Scientist: What surface does the binder cover on this target, the DUF6894 domain-containing protein from Mesorhizobium?

Colleague: It covers one face of a helix, the strand beside it and an adjoining loop. Hydrophobic side chains lie in the middle, with acidic ones around the edges.

Scientist: The target sequence is: MHRYFFDVYNTESQVLDDDGQLLESRERARQEALRILHDVAYEEMPDRELVKLTVKVRGETGAQMFEASLILTSGWSA

The starting binder, a nanobody, is: QVQLQESGGGLVQPGGSLRLSCAASGTGAISLKLGWYRQAPGKERELVASISLFGRADYAESVEGRFTISRDNVKNTLYLQMNSLKPEDTAMYYCRDFTTNSWGQGTQVTVSS

In silico complex, binder last:
Amino acid sequence: MHRYFFDVYNTESQVLDDDGQLLESRERARQEALRILHDVAYEEMPDRELVKLTVKVRGETGAQMFEASLILTSGWSA
Amino acid sequence: QVQLQESGGGLVQPGGSLRLSCAASGTGAISLKLGWYRQAPGKERELVASISLFGRADYAESVEGRFTISRDNVKNTLYLQMNSLKPEDTAMYYCRDFTTNSWGQGTQVTVSS
């Protein structure tokens, strides 16, 4: 078990994870980051034609070990 | 396990205001969506307002324009500012963390002359 921190970013702001989660492995942390990214995207869309969301995973030392982003663009066709 | 504790309820006259708070504690997943529900006697619990991680809010039609939901991600606290209160707003108010499906114990709001 190790503690992993999941920082979440949108285009304009960020939410830093001060609490963290105890998870069994780096792979579980990667899966959690992707789940968070999916759920944040669901709740935040669609307010804009361009949305970038990013989840960064930090270990206990503060070092980033994983990053995933989702980019949505949309527009009416001419 | 996330634990939720509501506060700020009370007795208020029609047209008055109250501010509810919900403090979150414990370890677990980041709270991606939080909300307020209410339950009046003899009625089903209903969603009043919800707010996403970055602040996108949705309101029940009956409270839109009068209530404002907000959250402080540093303090892990959810708020509901209730203005222009009506007798129909009388209910037990509960906070919910949708990510963990956790509920608080509730805080009573009574609007009466």

Colleague: We number each chain sequentially, without an antibody scheme. Every structure and outcome here is computed rather than measured. Each mutant is compared with the template, meaning the best design so far.

Scientist: If S52->I went into the binder's CDR2 loop, would the complex be more or less stable?

Colleague: About equally stable, by prediction. Serine hydrogen-bonds to target E44, whereas isoleucine rests against target E43 and E44, and binder F54 loses touch with target V40. The new packing seems to offset the losses. The template keeps serine.

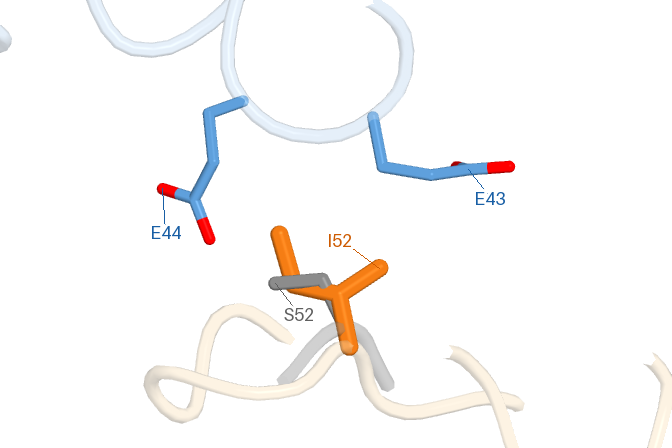
S52->I is shown beside target E43 and E44, with the old side chain gray, the new one orange and target residues blue. Only one of the repeated predictions is pictured each time, with dashes for its possible hydrogen bonds; the text counts only contacts that most of the models share.

Scientist: How does I30->R, in CDR1, change affinity for the target?

Colleague: It probably raises it, the predictions say. Isoleucine lies against target F6 and D17. Arginine still packs against D17, but adds a salt bridge to it and a hydrogen bond to the F6 backbone. A long side chain with a positive tip seems well suited to this acidic edge. This mutant becomes the template.

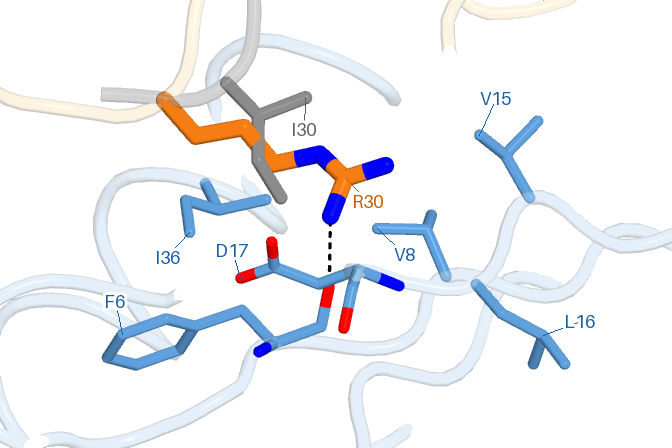
I30->R is shown with target F6, D17 and I36.

Scientist: Should I expect R30->Y, S52->T and F54->N together to leave binding intact, or change it?

Colleague: Expect a large change for the worse, with no reliable pose predicted. Tyrosine cannot form the salt bridge to target D17. Asparagine replaces a ring that touches target V8, Y9, N10, Q14, V15, V40 and E44. Binder S52 only grazes the target in this template, so I suspect the other changes, though none is isolated.

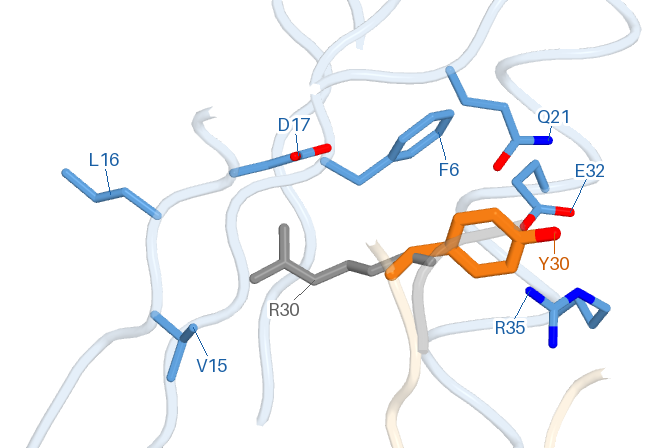
R30->Y is shown near target F6 and D17, with the mutant laid onto the template's pose.

Scientist: Would L53->Q, in CDR2, strengthen how the binder grips the target?

Colleague: No, the predicted grip weakens. Leucine sits on target V8 and V15. Glutamine keeps V15 and makes a backbone hydrogen bond to target E44, but loses V8. Other contacts shift too, and binder N76 loses its hydrogen bond to target D19. A polar amide is probably a poor partner for those valines, so leucine stays.

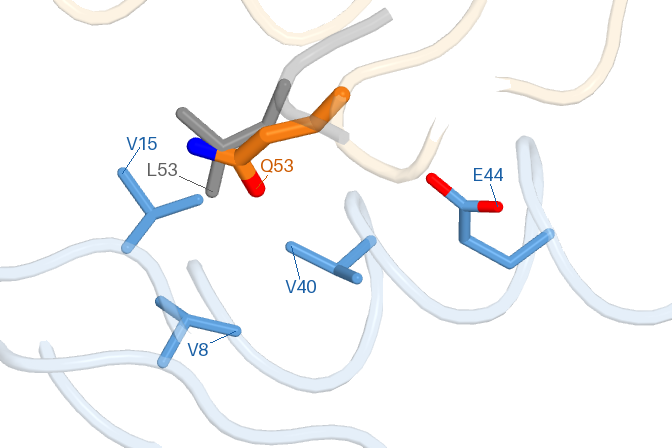
L53->Q is shown with target V8, V15 and E44.

Scientist: With K33->P in CDR1, would the complex be more or less stable?

Colleague: Much less stable in the predictions, which find no convincing arrangement. Lysine lies along target E43 and forms a salt bridge with it. Proline has neither the reach nor the charge for that, and it may also distort the backbone.

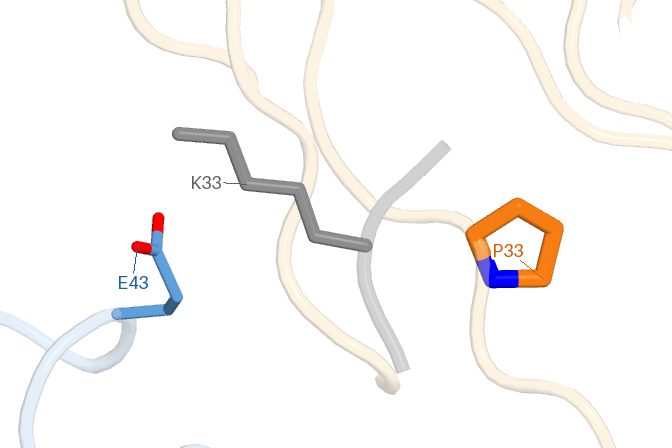
K33->P is shown beside target E43.

Scientist: What does L53->E do to affinity?

Colleague: Predicted affinity falls sharply, and the binder has no dependable placement. The change would put a negative charge where leucine meets target V8 and V15, on an already acidic surface. That may be why it fares worse than neutral glutamine.

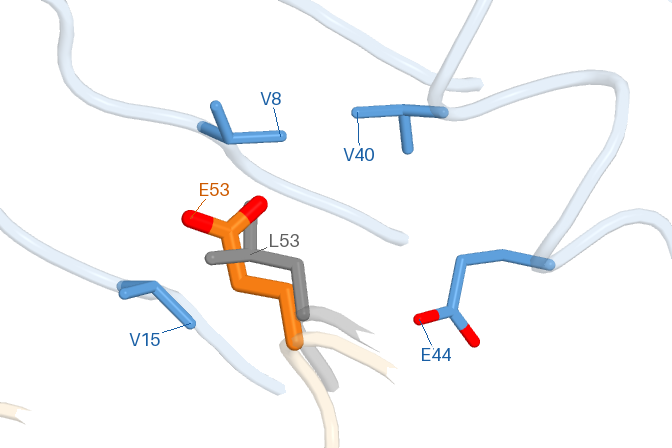
L53->E is shown with target V8, V15, V40 and E44.

Scientist: Should I expect G28->I, L53->I and R56->L to leave binding intact?

Colleague: No, expect it to be far worse, with no trustworthy pose. Binder G28 only brushes target Q21, but binder R56 makes a salt bridge to target E43 and a hydrogen bond to its backbone, which leucine's side chain cannot do. Isoleucine at 53 stays hydrophobic but presents a different shape to the valines. I can't apportion the blame.

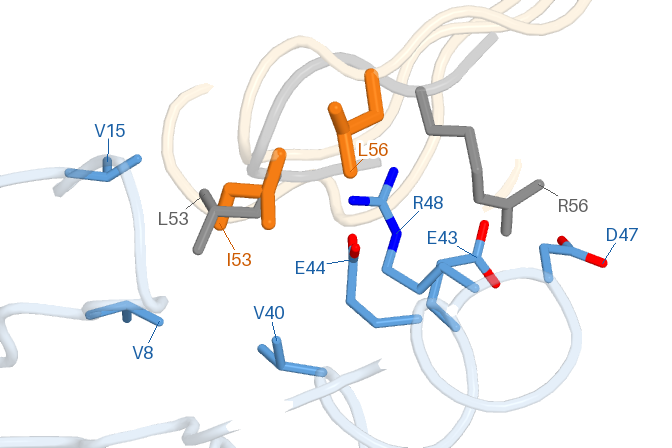
L53->I and R56->L are shown with target V8, V15, E43 and E44.

Scientist: Would L32->Q, in CDR1, tighten the grip?

Colleague: No, it is predicted to loosen it. Glutamine touches the same helix residues as leucine: target I36, D39 and V40. However, binder R30 loses its salt bridge to target D17 and picks up target V15. The cost may therefore come through a displaced neighbor. The template is unchanged.

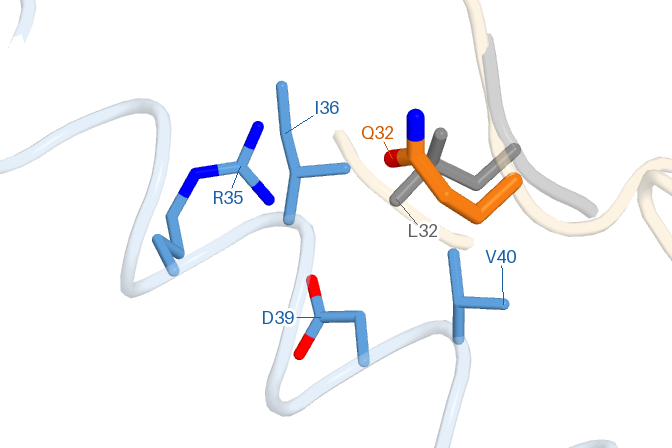
L32->Q is shown against target I36, D39 and V40.

Scientist: If A29->V, K33->F and S52->D all went in, would the complex be more or less stable?

Colleague: Far less stable, as modelled, with no settled pose. Binder A29 only skims target Q21, E32 and R35. Phenylalanine at 33 removes the salt bridge to target E43, while aspartate at 52 brings negative charge near target E43 and E44. Either could hurt, but their effects aren't separated.

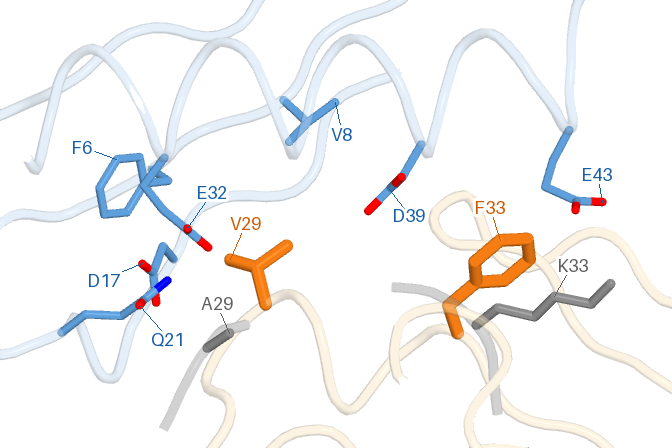
K33->F and A29->V are shown with target Q21, E32 and E43.

Scientist: How does F54->R, in CDR2, affect affinity?

Colleague: It probably lowers it a great deal, as no credible complex is predicted. Arginine might pair with target E44, but the phenylalanine it replaces also covers target V8, V15 and V40. Burying a charge among those valines is likely to be costly.

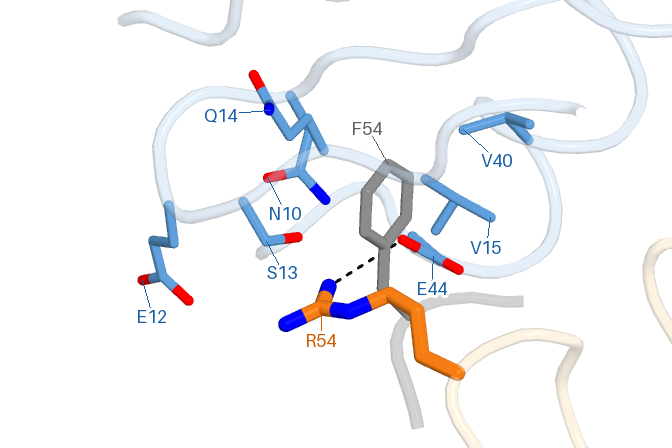
F54->R is shown with target N10, V15, V40 and E44.

Scientist: And should I expect F54->I to preserve binding, or change it?

Colleague: Expect it to get much worse, again without a reliable pose. Being hydrophobic is apparently not enough to replace the ring against target V8 and V40. Isoleucine branches right beside the backbone, which may fit poorly here, though there are no new contacts to confirm that.

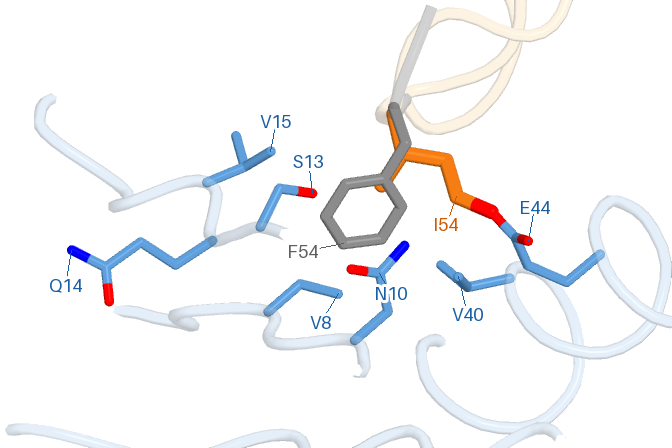
F54->I is shown with target V8, N10, V15 and V40.

Scientist: Would R30->V strengthen the grip?

Colleague: No, it weakens the modelled grip. Valine touches target I36, but gives up the salt bridge to target D17 and the hydrogen bond to the target F6 backbone. It seems that a short hydrophobic side chain cannot replace those polar links. Arginine stays.

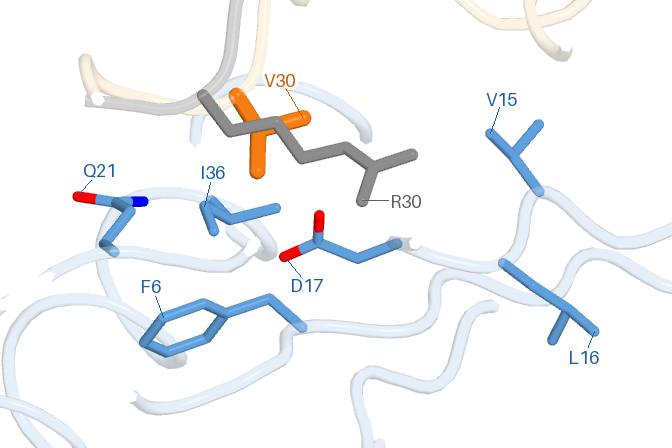
R30->V is shown with target F6, D17 and I36.

Scientist: With A29->P, L32->T and F54->L together, would the complex be more or less stable?

Colleague: More stable, by prediction, and this mutant becomes the template. Proline brushes the same residues that alanine does, and threonine retains target I36, D39 and V40. Leucine at 54 keeps target V8, N10, V40 and E44 while releasing Y9, Q14 and V15. Meanwhile binder R30 gains packing on target I36 and backbone hydrogen bonds to target E32 and R35.

Scientist: Which change is responsible?

Colleague: None is isolated. Proline may stiffen CDR1, or the smaller residue at 32 may let it settle closer to the helix. We do learn that position 54 can do without a ring in this setting, perhaps because leucine branches farther from the backbone than isoleucine.

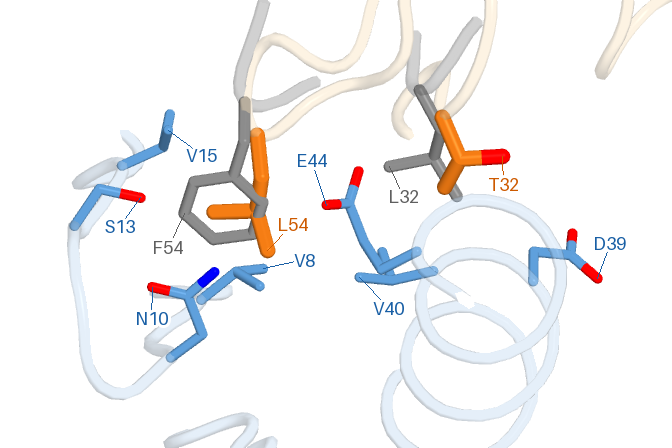
F54->L and L32->T are shown with target V8, N10, D39, V40 and E44.

Scientist: How does L53->P change affinity?

Colleague: The predictions point to a steep drop and give no firm pose. Proline probably cannot reach across target V8 and V15 as leucine does, and its ring may bend CDR2 out of shape.

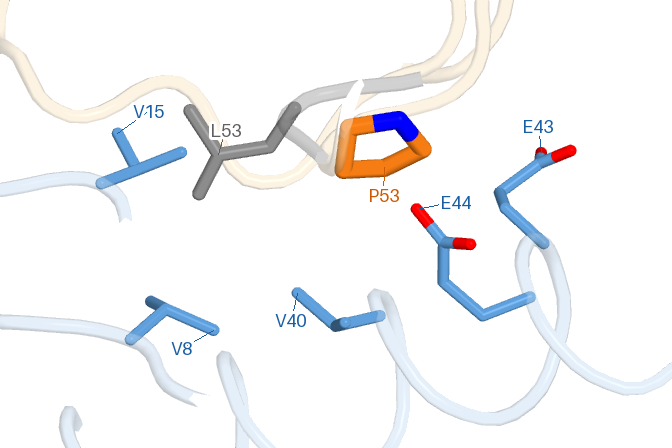
L53->P is shown with target V8 and V15.

Scientist: Should I expect K33->N to leave binding intact, or change it?

Colleague: Expect a large change for the worse. Asparagine still touches target E43, but a hydrogen bond replaces the salt bridge. New contacts appear, including binder T32 with target D39 and binder R56 with target D47, yet they don't compensate. That suggests lysine's charge or reach matters.

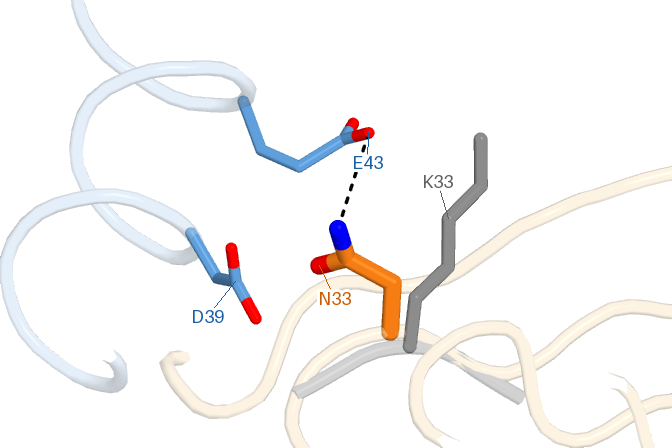
K33->N is shown with target D39 and E43.

Scientist: Would T32->L, S52->A and R56->L strengthen the grip?

Colleague: No, the predicted grip is far weaker. Leucine at 32 misses target V40. Alanine loses the hydrogen bond that S52 makes to target E44 in this template. Position 56 still packs on E44, and the CDR2 backbone gains hydrogen bonds to it. But binder R30 loses its salt bridge to target D17 and its backbone bonds to the helix. Gains in one loop seem to come at the other's expense.

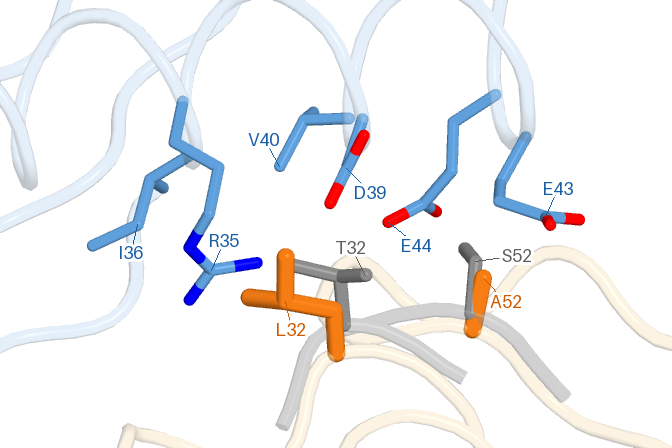
T32->L and S52->A are shown with target I36, D39, V40 and E44.

Scientist: If the binder took K33->R, L54->A and G55->Q, would the complex be more or less stable?

Colleague: Much less stable, with no persuasive pose computed. Arginine keeps the positive charge facing target E43 but alters its shape. Alanine removes most of the side chain that covers target V8 and V40, and glutamine replaces a flexible glycine with no consistent target contact. I suspect the alanine, but this mutant can't tell us whether arginine alone is tolerated.

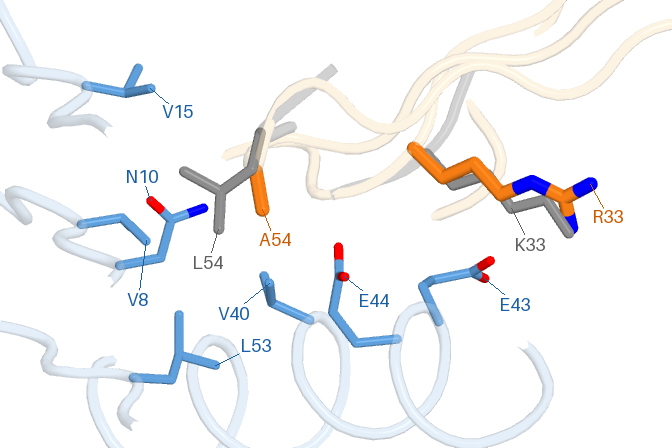
L54->A and K33->R are shown with target V8, V40, E43 and E44.

Scientist: What do P29->L, G55->L and R56->K do to affinity?

Colleague: They probably lower it greatly, going by the predictions. Neither leucine adds a firm contact. Lysine trades arginine's packing on target E44 for a salt bridge to target D47, while binder D58 comes close to the like-charged target E43. That repulsion could contribute, as could altered loop shapes, but the contacts don't fully explain so large a loss.

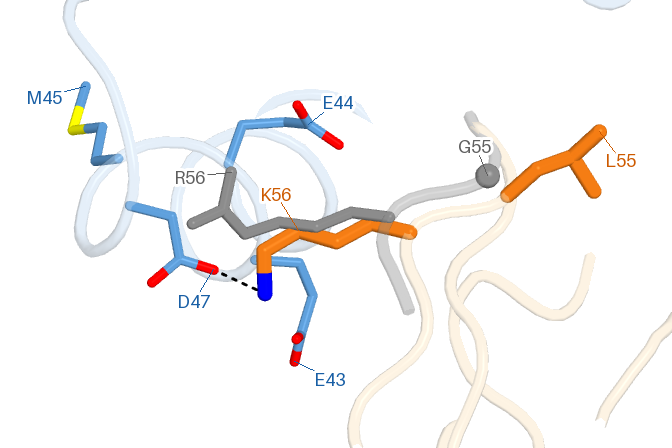
R56->K and G55->L are shown with target E43, E44 and D47.

Scientist: Should I expect P29->T, R30->F and T32->A to leave binding as it is?

Colleague: No, expect it to be far worse. Phenylalanine only grazes target F6 and V8, losing arginine's salt bridge and hydrogen bonds. Alanine loses target I36, and threonine at 29 remains peripheral. Binder L54 also slips off target V8 and V40, despite a new backbone bond to target E44. Both loops seem to suffer, though no single change can be blamed.

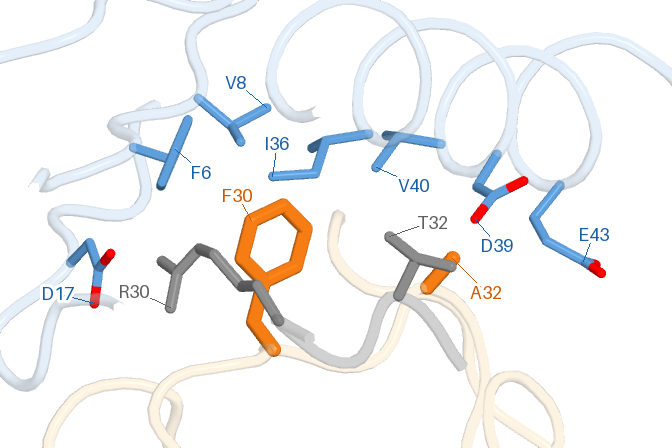
R30->F and T32->A are shown with target F6, V8, D17 and I36.

Scientist: So which design is best overall?

Colleague: The one carrying A29->P, I30->R, L32->T and F54->L. It is predicted to bind far better than the start, although its modelled interface is only moderately certain.

Its sequence is: QVQLQESGGGLVQPGGSLRLSCAASGTGPRSTKLGWYRQAPGKERELVASISLLGRADYAESVEGRFTISRDNVKNTLYLQMNSLKPEDTAMYYCRDFTTNSWGQGTQVTVSS

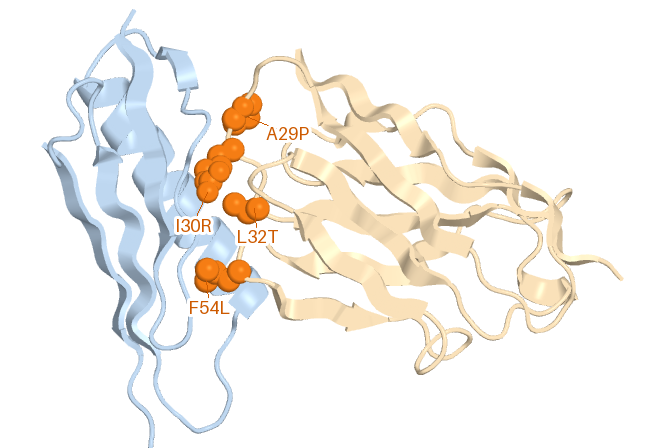
The whole final complex is shown with the target pale blue, the binder pale orange and the side chains that differ from the start as orange spheres.

Scientist: What does this target want from a binder?

Colleague: The predictions favor positive charges at the acidic edges: arginine at binder position 30 for target D17 and the F6 backbone, and lysine at 33 for target E43. Between them, they favor leucine at 53 on target V8 and V15, and leucine or phenylalanine at 54 on target V8 and V40. Threonine at 32 suits the helix, at least alongside P29 and L54. Position 52 accepts serine or, in the starting design, isoleucine. In the framework, binder N73 and N76 add support at target V15 and D19.

Scientist: And what should a designer avoid?

Colleague: The predictions disfavor charge at 53 or 54, glutamine at 32 or 53, proline at 33 or 53, and isoleucine at 54. They also disfavor giving up the salt bridges from 30 and 33, even when new contacts appear elsewhere.